Minibinder design review: aminodeoxychorismate synthase

The target is aminodeoxychorismate synthase, an enzyme of folate biosynthesis, possibly represented here by a single domain. Its site combines a short helical stretch with neighbouring strands and loops.

Target sequence: MTTPPAAPRVAVIDNYDSFTYNLVHYLGEMGGDPHVFRNDATTLDELAAHDLLLISPGPGAPADAGLSVEAVRALSGRLPILGVCLGHQAIAEAFGATVVRGTPVHGKTSPVHHDGSGVLAALPDPFTATRYHSLVVDPDSLPAVLTGTARTADGTLMGLRHREHPTFGVQFHPESVLTPEGKQLIANFLECHVD

Starting binder, a helical design of 82 residues: QSSWEKYMEYHKEFQELFYRVLEEQGASIEEQAFRLYEIFQKISRKGRYTLEEIREKLRSFGFSDEDAERLIEIVKKIWKAQ

In silico complex, binder last:
Amino acid sequence: MTTPPAAPRVAVIDNYDSFTYNLVHYLGEMGGDPHVFRNDATTLDELAAHDLLLISPGPGAPADAGLSVEAVRALSGRLPILGVCLGHQAIAEAFGATVVRGTPVHGKTSPVHHDGSGVLAALPDPFTATRYHSLVVDPDSLPAVLTGTARTADGTLMGLRHREHPTFGVQFHPESVLTPEGKQLIANFLECHVD
Amino acid sequence: QSSWEKYMEYHKEFQELFYRVLEEQGASIEEQAFRLYEIFQKISRKGRYTLEEIREKLRSFGFSDEDAERLIEIVKKIWKAQ
């Protein structure tokens, strides 16, 4: 007698982002079981009880993202983590990289060049992604434990990962209708649990 | 039942109405997506923007007074659930 495996439970830290619904929808569509927690109304123990952790976009800098940075510090290496936009920046900050003001991007698509690692597996190189941000991770500030995985042509860091942990950040928005590969990226993230 | 579940439902309600109206006006998917992101950036910053500022932005996208008010009523629910 066989039973199908239970859907992986994904803790989603919501940084008060109006697009968190779209991320939750993609997670569910791709076979995950998302559970959402506001960045100021959860605990590390609660988050750690899940199979994966996703950190949403949100306003401001990582210091304004409630538990997000602390969750990365405590939980990286214990479960897979994906940080989106602000969440990508929270991962960078958790490991000592610097978040700086870049040229503001108020909504556009860009070709994203990448190395095909982690959540970027099997995506076209380049692929089109939607960008909305004024803050970026300074690529020269990445500590030895992190590596850049994606960039725009002008060198803006668009993705990073931990070299040993399944901890990934993307500066772009996989949840956007204008990021065609976004569902595949989410599927790649969910597969990290089964590995 | 939680305020988070209502918060999610209100964002869904907002997106569906927003896209439907813009699509009926002939806006491309790119226009719809970028305008939604722009307005959601304002909605997510409770306390930074007034309802009137959000209403004015909606009208600048071409929403009628009636459609803008329908969307504003959803913003009120989003902010209350936040």

The binder's first helix lies against target Y21 and N22, its second runs from target L178 to F19, and its C-terminus reaches target R38. All structures and binding outcomes here are computed, not measured. Each candidate mutates the parent sequence, meaning the best binder so far.

Q15->M + A33->L changes a glutamine that hydrogen-bonds to target N22 and an alanine resting on target L178. This form is predicted to perform far worse than the parent sequence. No reliable pose emerges, so a lost hydrogen bond and crowding by leucine are only possible explanations.

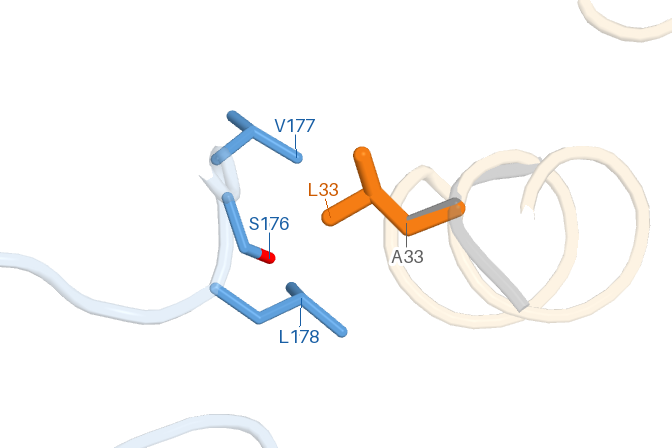
A33->L overlaid on the parent pose near target S176, V177 and L178, with the old side chain gray, the new one orange and target residues blue. Here and below, any dashes link polar atoms that lie close in one sampled model; some don't hold up in repeat predictions, and the text doesn't count them.

Y37->M + S44->D replaces a tyrosine lying against target F19 and Y132 and a serine grazing target Y16 and S18. Predicted binding improves, and both mutations are carried forward. M37 keeps the tyrosine's partners and adds target T130 and H173, although binder F34 leaves target Y132. D44 hydrogen-bonds to the backbone and side chain of target S18, despite the like charge of target D17 nearby. Flexible packing, the new bonds or both may be responsible.

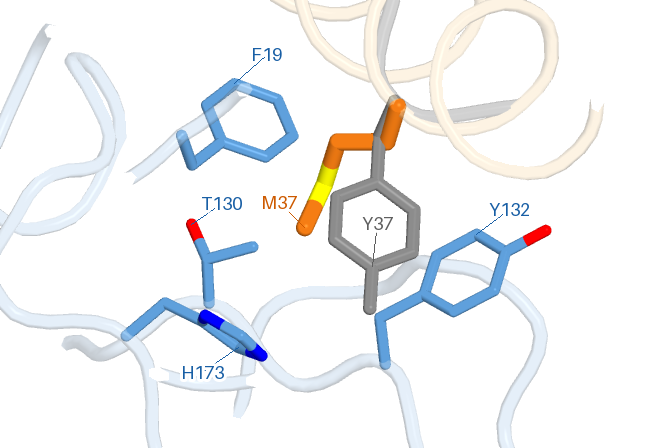
Y37->M among target F19, T130, Y132 and H173.

F40->I alters a second-helix ring that sits on target S18 and F19. Grafting it onto the parent sequence greatly loosens the modelled grip. The binder can no longer be placed with confidence, suggesting that a smaller, branched side chain cannot replace the flat aromatic surface.

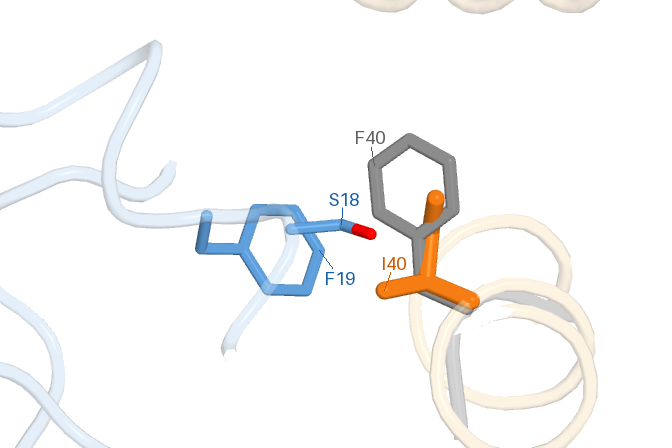
F40->I beside target S18 and F19.

K12->R + A33->V changes residues touching target Y21 and L178, respectively. What the pair does is boost predicted binding, and both join the parent sequence. Their partners stay the same, so the contacts do not explain the gain, though valine may fill the space beside target L178 more snugly.

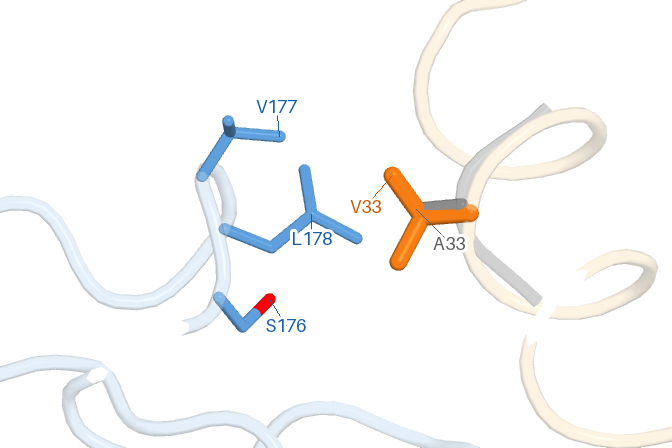
A33->V beside target S176, V177 and L178.

F34->R + F40->L replaces two rings, the first against target G107, K108 and L178, the second against target S18 and F19. This candidate is computed to perform far worse than its parent. R34 touches target H106 and G107 but leaves L178, while L40 keeps its partners. Lost aromatic packing at either position probably outweighs a new hydrogen bond from binder Q41 to target Y132.

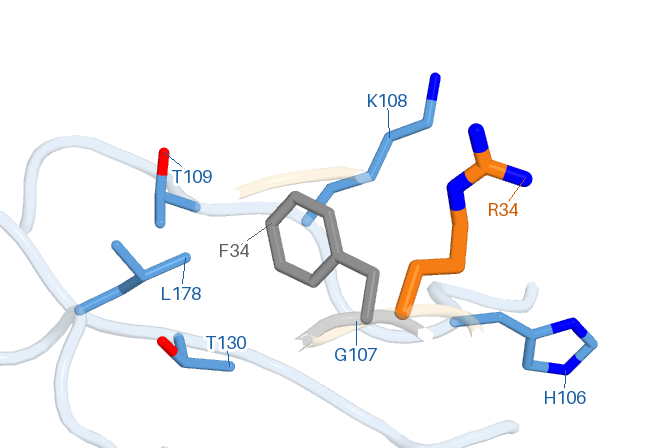
F34->R near target H106, G107, K108 and L178.

V33->E + D44->S changes the valine on target L178 and the aspartate bonded to target S18. Modelled binding worsens. E33 hydrogen-bonds to target S176 and touches V177 and L178, whereas S44 only brushes target Y16 and S18. The cost may come from the missing aspartate bonds, or from placing a charge against hydrophobic residues.

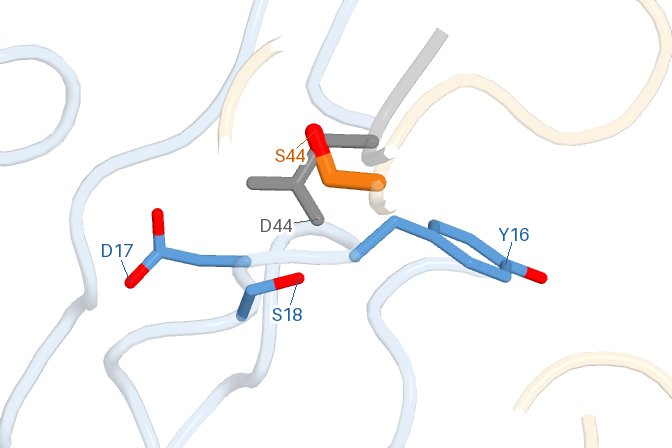
D44->S beside target Y16, D17 and S18.

W4->Y + Y7->R alters first-helix residues that contact target V36 and R38, respectively. Adding them leaves the predicted grip about the same, and the parent sequence stays. Y4 touches target V24 and V36, and R7 still lies along target R38 despite their like charges. Both changes may be tolerated, or their effects may cancel.

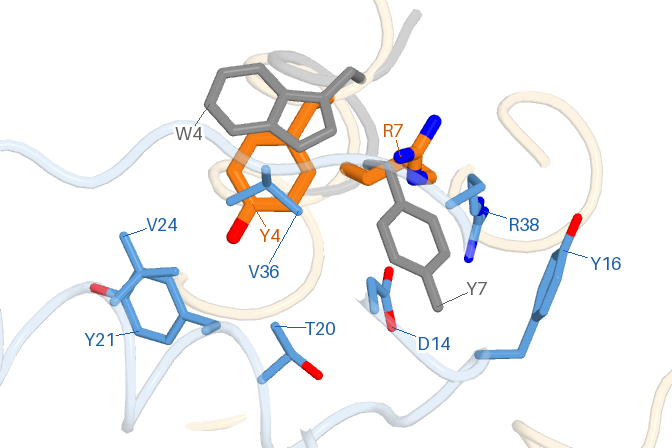
W4->Y + Y7->R near target D14, V24, V36 and R38.

L36->A + R45->Y changes a leucine against target F19 and a loop arginine against target P59. The effect is to reduce predicted binding sharply. Y45 still meets target P59, now joined by binder D44, but A36 has no consistent contact. Uncovering target F19 is a plausible cause, though neither mutation is tested alone.

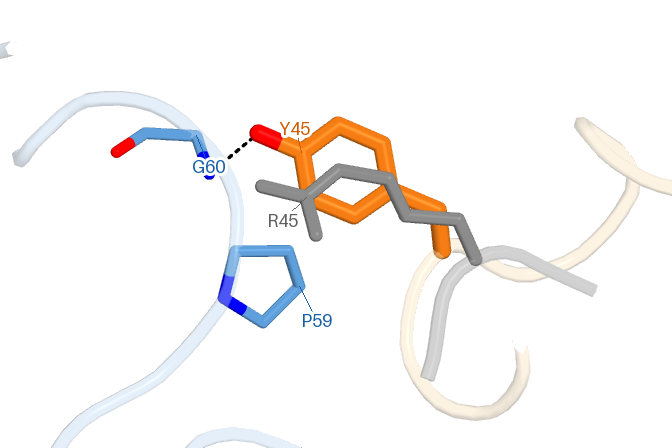
R45->Y beside target P59 and G60.

R12->L + E30->K replaces the arginine on target Y21 and the glutamate on target L178. Against the target, this form is expected to perform worse than the parent sequence. Both positions keep their partners, but the bond from binder Q15 to target N22 disappears, as do the contacts of binder M8 with target V24 and binder I29 with target V177. Binder W4 gains target D14 and R38, apparently too little to compensate.

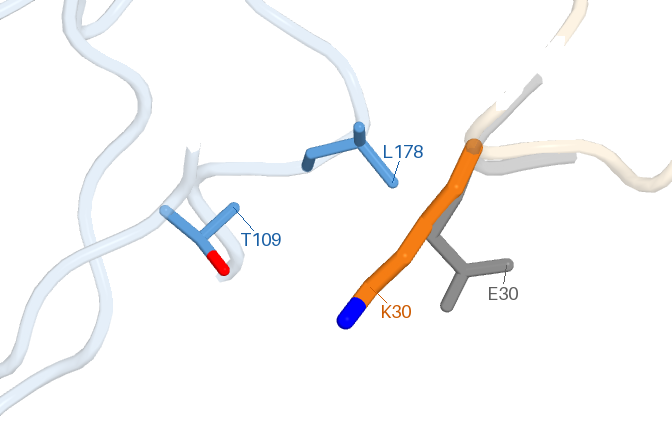
E30->K near target T109 and L178.

Y7->D replaces the tyrosine lying against target R38. Computed binding improves, and the mutation is kept. D7 forms a salt bridge with that arginine, which likely outweighs repulsion from nearby target D14. As the only change, it can be credited with the gain.

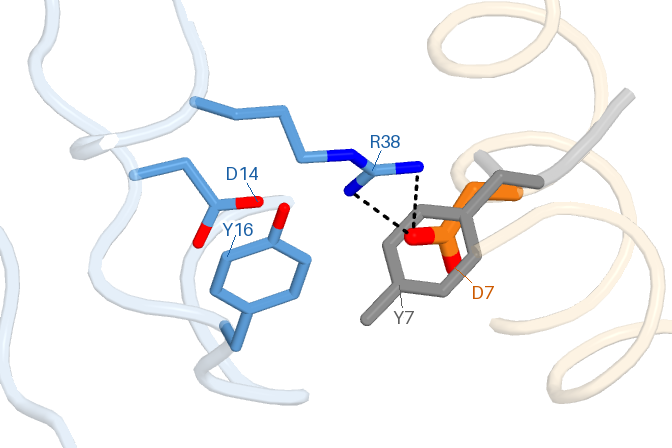
Y7->D near target D14, Y16 and R38.

H11->S + Q82->R changes a histidine hydrogen-bonded to target S18 and the terminal glutamine on target Y16. Grafting them onto the parent sequence improves its predicted grip, and both are retained. S11 hardly reaches target S18, but R82 now bonds to it while staying on target Y16, despite the positive charge of target R38 close by. Binder W4 and D7 settle against target R38, and binder R45 leaves target P59. The smaller serine may make room for the arginine to take over the bond.

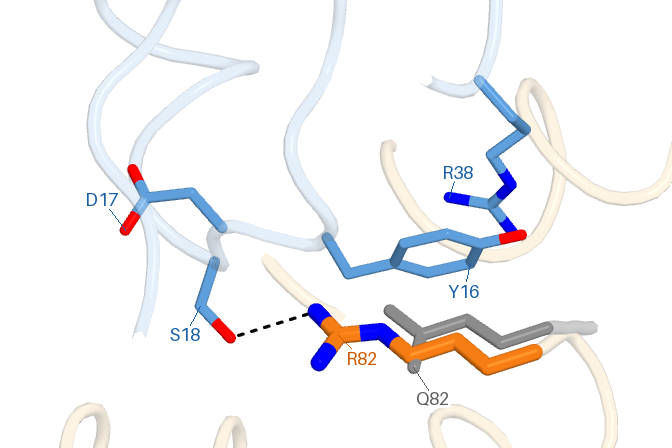
Q82->R among target Y16, D17, S18 and R38.

E30->M + F40->T changes the glutamate on target L178 and the ring on target S18 and F19. What this does is reduce modelled binding by a wide margin. The binder shifts position, M30 finds no lasting partner, and T40 touches only target S18. Losing target F19 fits the other substitutions at binder position 40, although M30 may contribute.

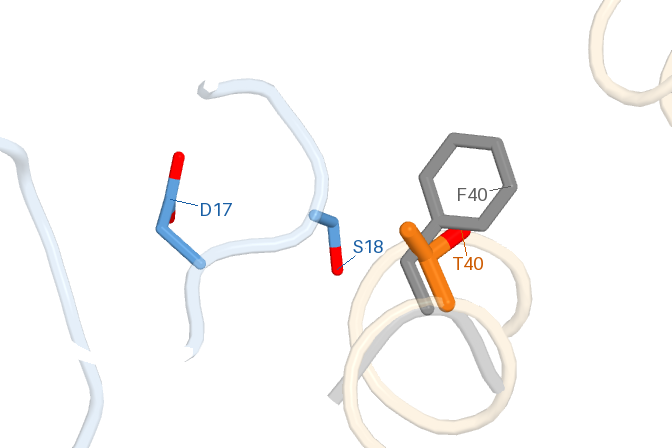
F40->T near target D17 and S18, with the parent binder overlaid on the new pose.

R12->W + F34->S replaces the arginine on target Y21 and the ring spanning target G107, K108 and L178. This form is predicted to perform far worse than its parent. W12 spreads over target Y21, N22 and H25, while S34 only hydrogen-bonds to the backbone of target H106. These contacts probably cannot replace the ring's packing, though tryptophan's bulk could also hurt.

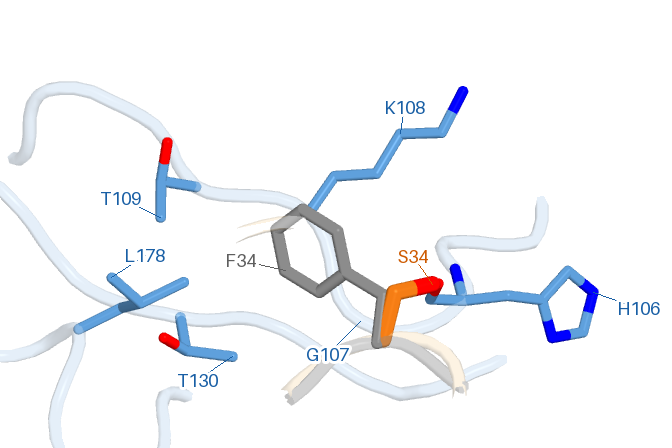
F34->S near target H106, G107, K108 and L178.

D44->S + R82->Q restores the starting residues at two positions that both hydrogen-bond to target S18. Expected binding worsens greatly. S44 bonds instead to the backbone of target Y16, and Q82 merely skims target Y16 and R38. Binder Q15 switches from target N22 to Y21, and binder A81 loses its backbone bond to target R38. The polar network around target S18 seems to steady the wider interface.

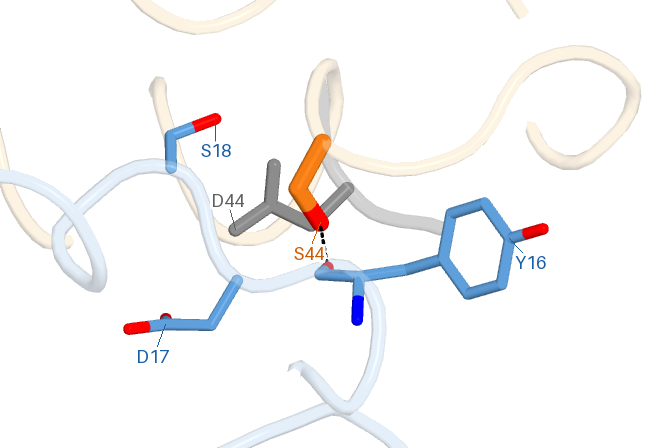
D44->S with target Y16, D17 and S18.

D7->Q + Q15->Y changes the salt-bridge partner of target R38 and the hydrogen-bond partner of target N22. Introducing them loosens the computed grip severely. Q7 offers target R38 a hydrogen bond without a countercharge, and Y15 makes only glancing contact with target Y21 and N22. Bonds from binder A81 to target R38 and binder R82 to target S18 also vanish. Weakened polar anchoring at either position could explain the result.

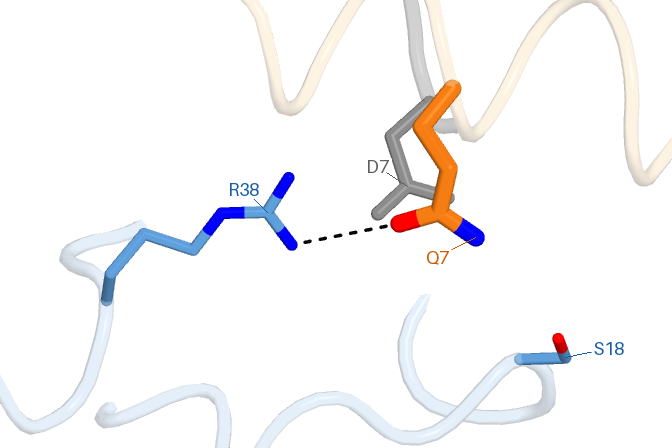
D7->Q near target S18 and R38.

S11->F enlarges a residue that scarcely reaches target S18. Its effect is to cut predicted binding steeply. F11 lies against target S18 and Y21, but binder W4 and D7 lose their packing against target R38, and binder L36 leaves target F19. The ring probably acts as a wedge that disturbs both helices.

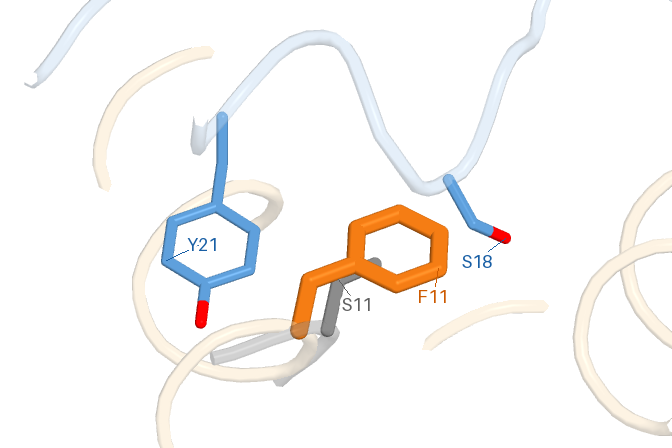
S11->F beside target S18 and Y21.

The best design overall carries Y7->D + H11->S + K12->R + A33->V + Y37->M + S44->D + Q82->R. It is predicted to bind far better than the starting binder, with a confidently modelled interface.

Final sequence: QSSWEKDMEYSREFQELFYRVLEEQGASIEEQVFRLMEIFQKIDRKGRYTLEEIREKLRSFGFSDEDAERLIEIVKKIWKAR

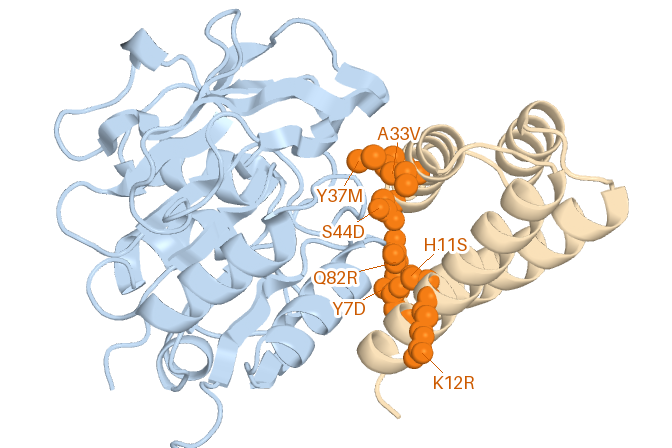
The final complex, with the target pale blue, the binder pale orange and side chains that differ from the start as orange spheres.

The predictions favor a hydrophobic face on the binder's second helix: aromatic F40, aliphatic L36 and flexible M37 around target F19, with compact V33 and aromatic F34 on target L178. Alongside it they favor specific polar partners, namely binder D7 for target R38, binder D44 and R82 for target S18, and binder Q15 for target N22. The first helix does well with a small residue at 11 and arginine at 12, against target Y21. Only binder positions 7, 11 and 40 are tested alone, so the other preferences are inferred from paired changes.

The predictions argue against replacing the binder's rings at 34 and 40, shortening 36, adding a phenyl ring at 11, or leaving target S18 without its hydrogen bonds. A nearby like charge appears acceptable when the residue also makes a good polar bond, while extra local contact is no reason to keep a mutation that disturbs the rest of the interface.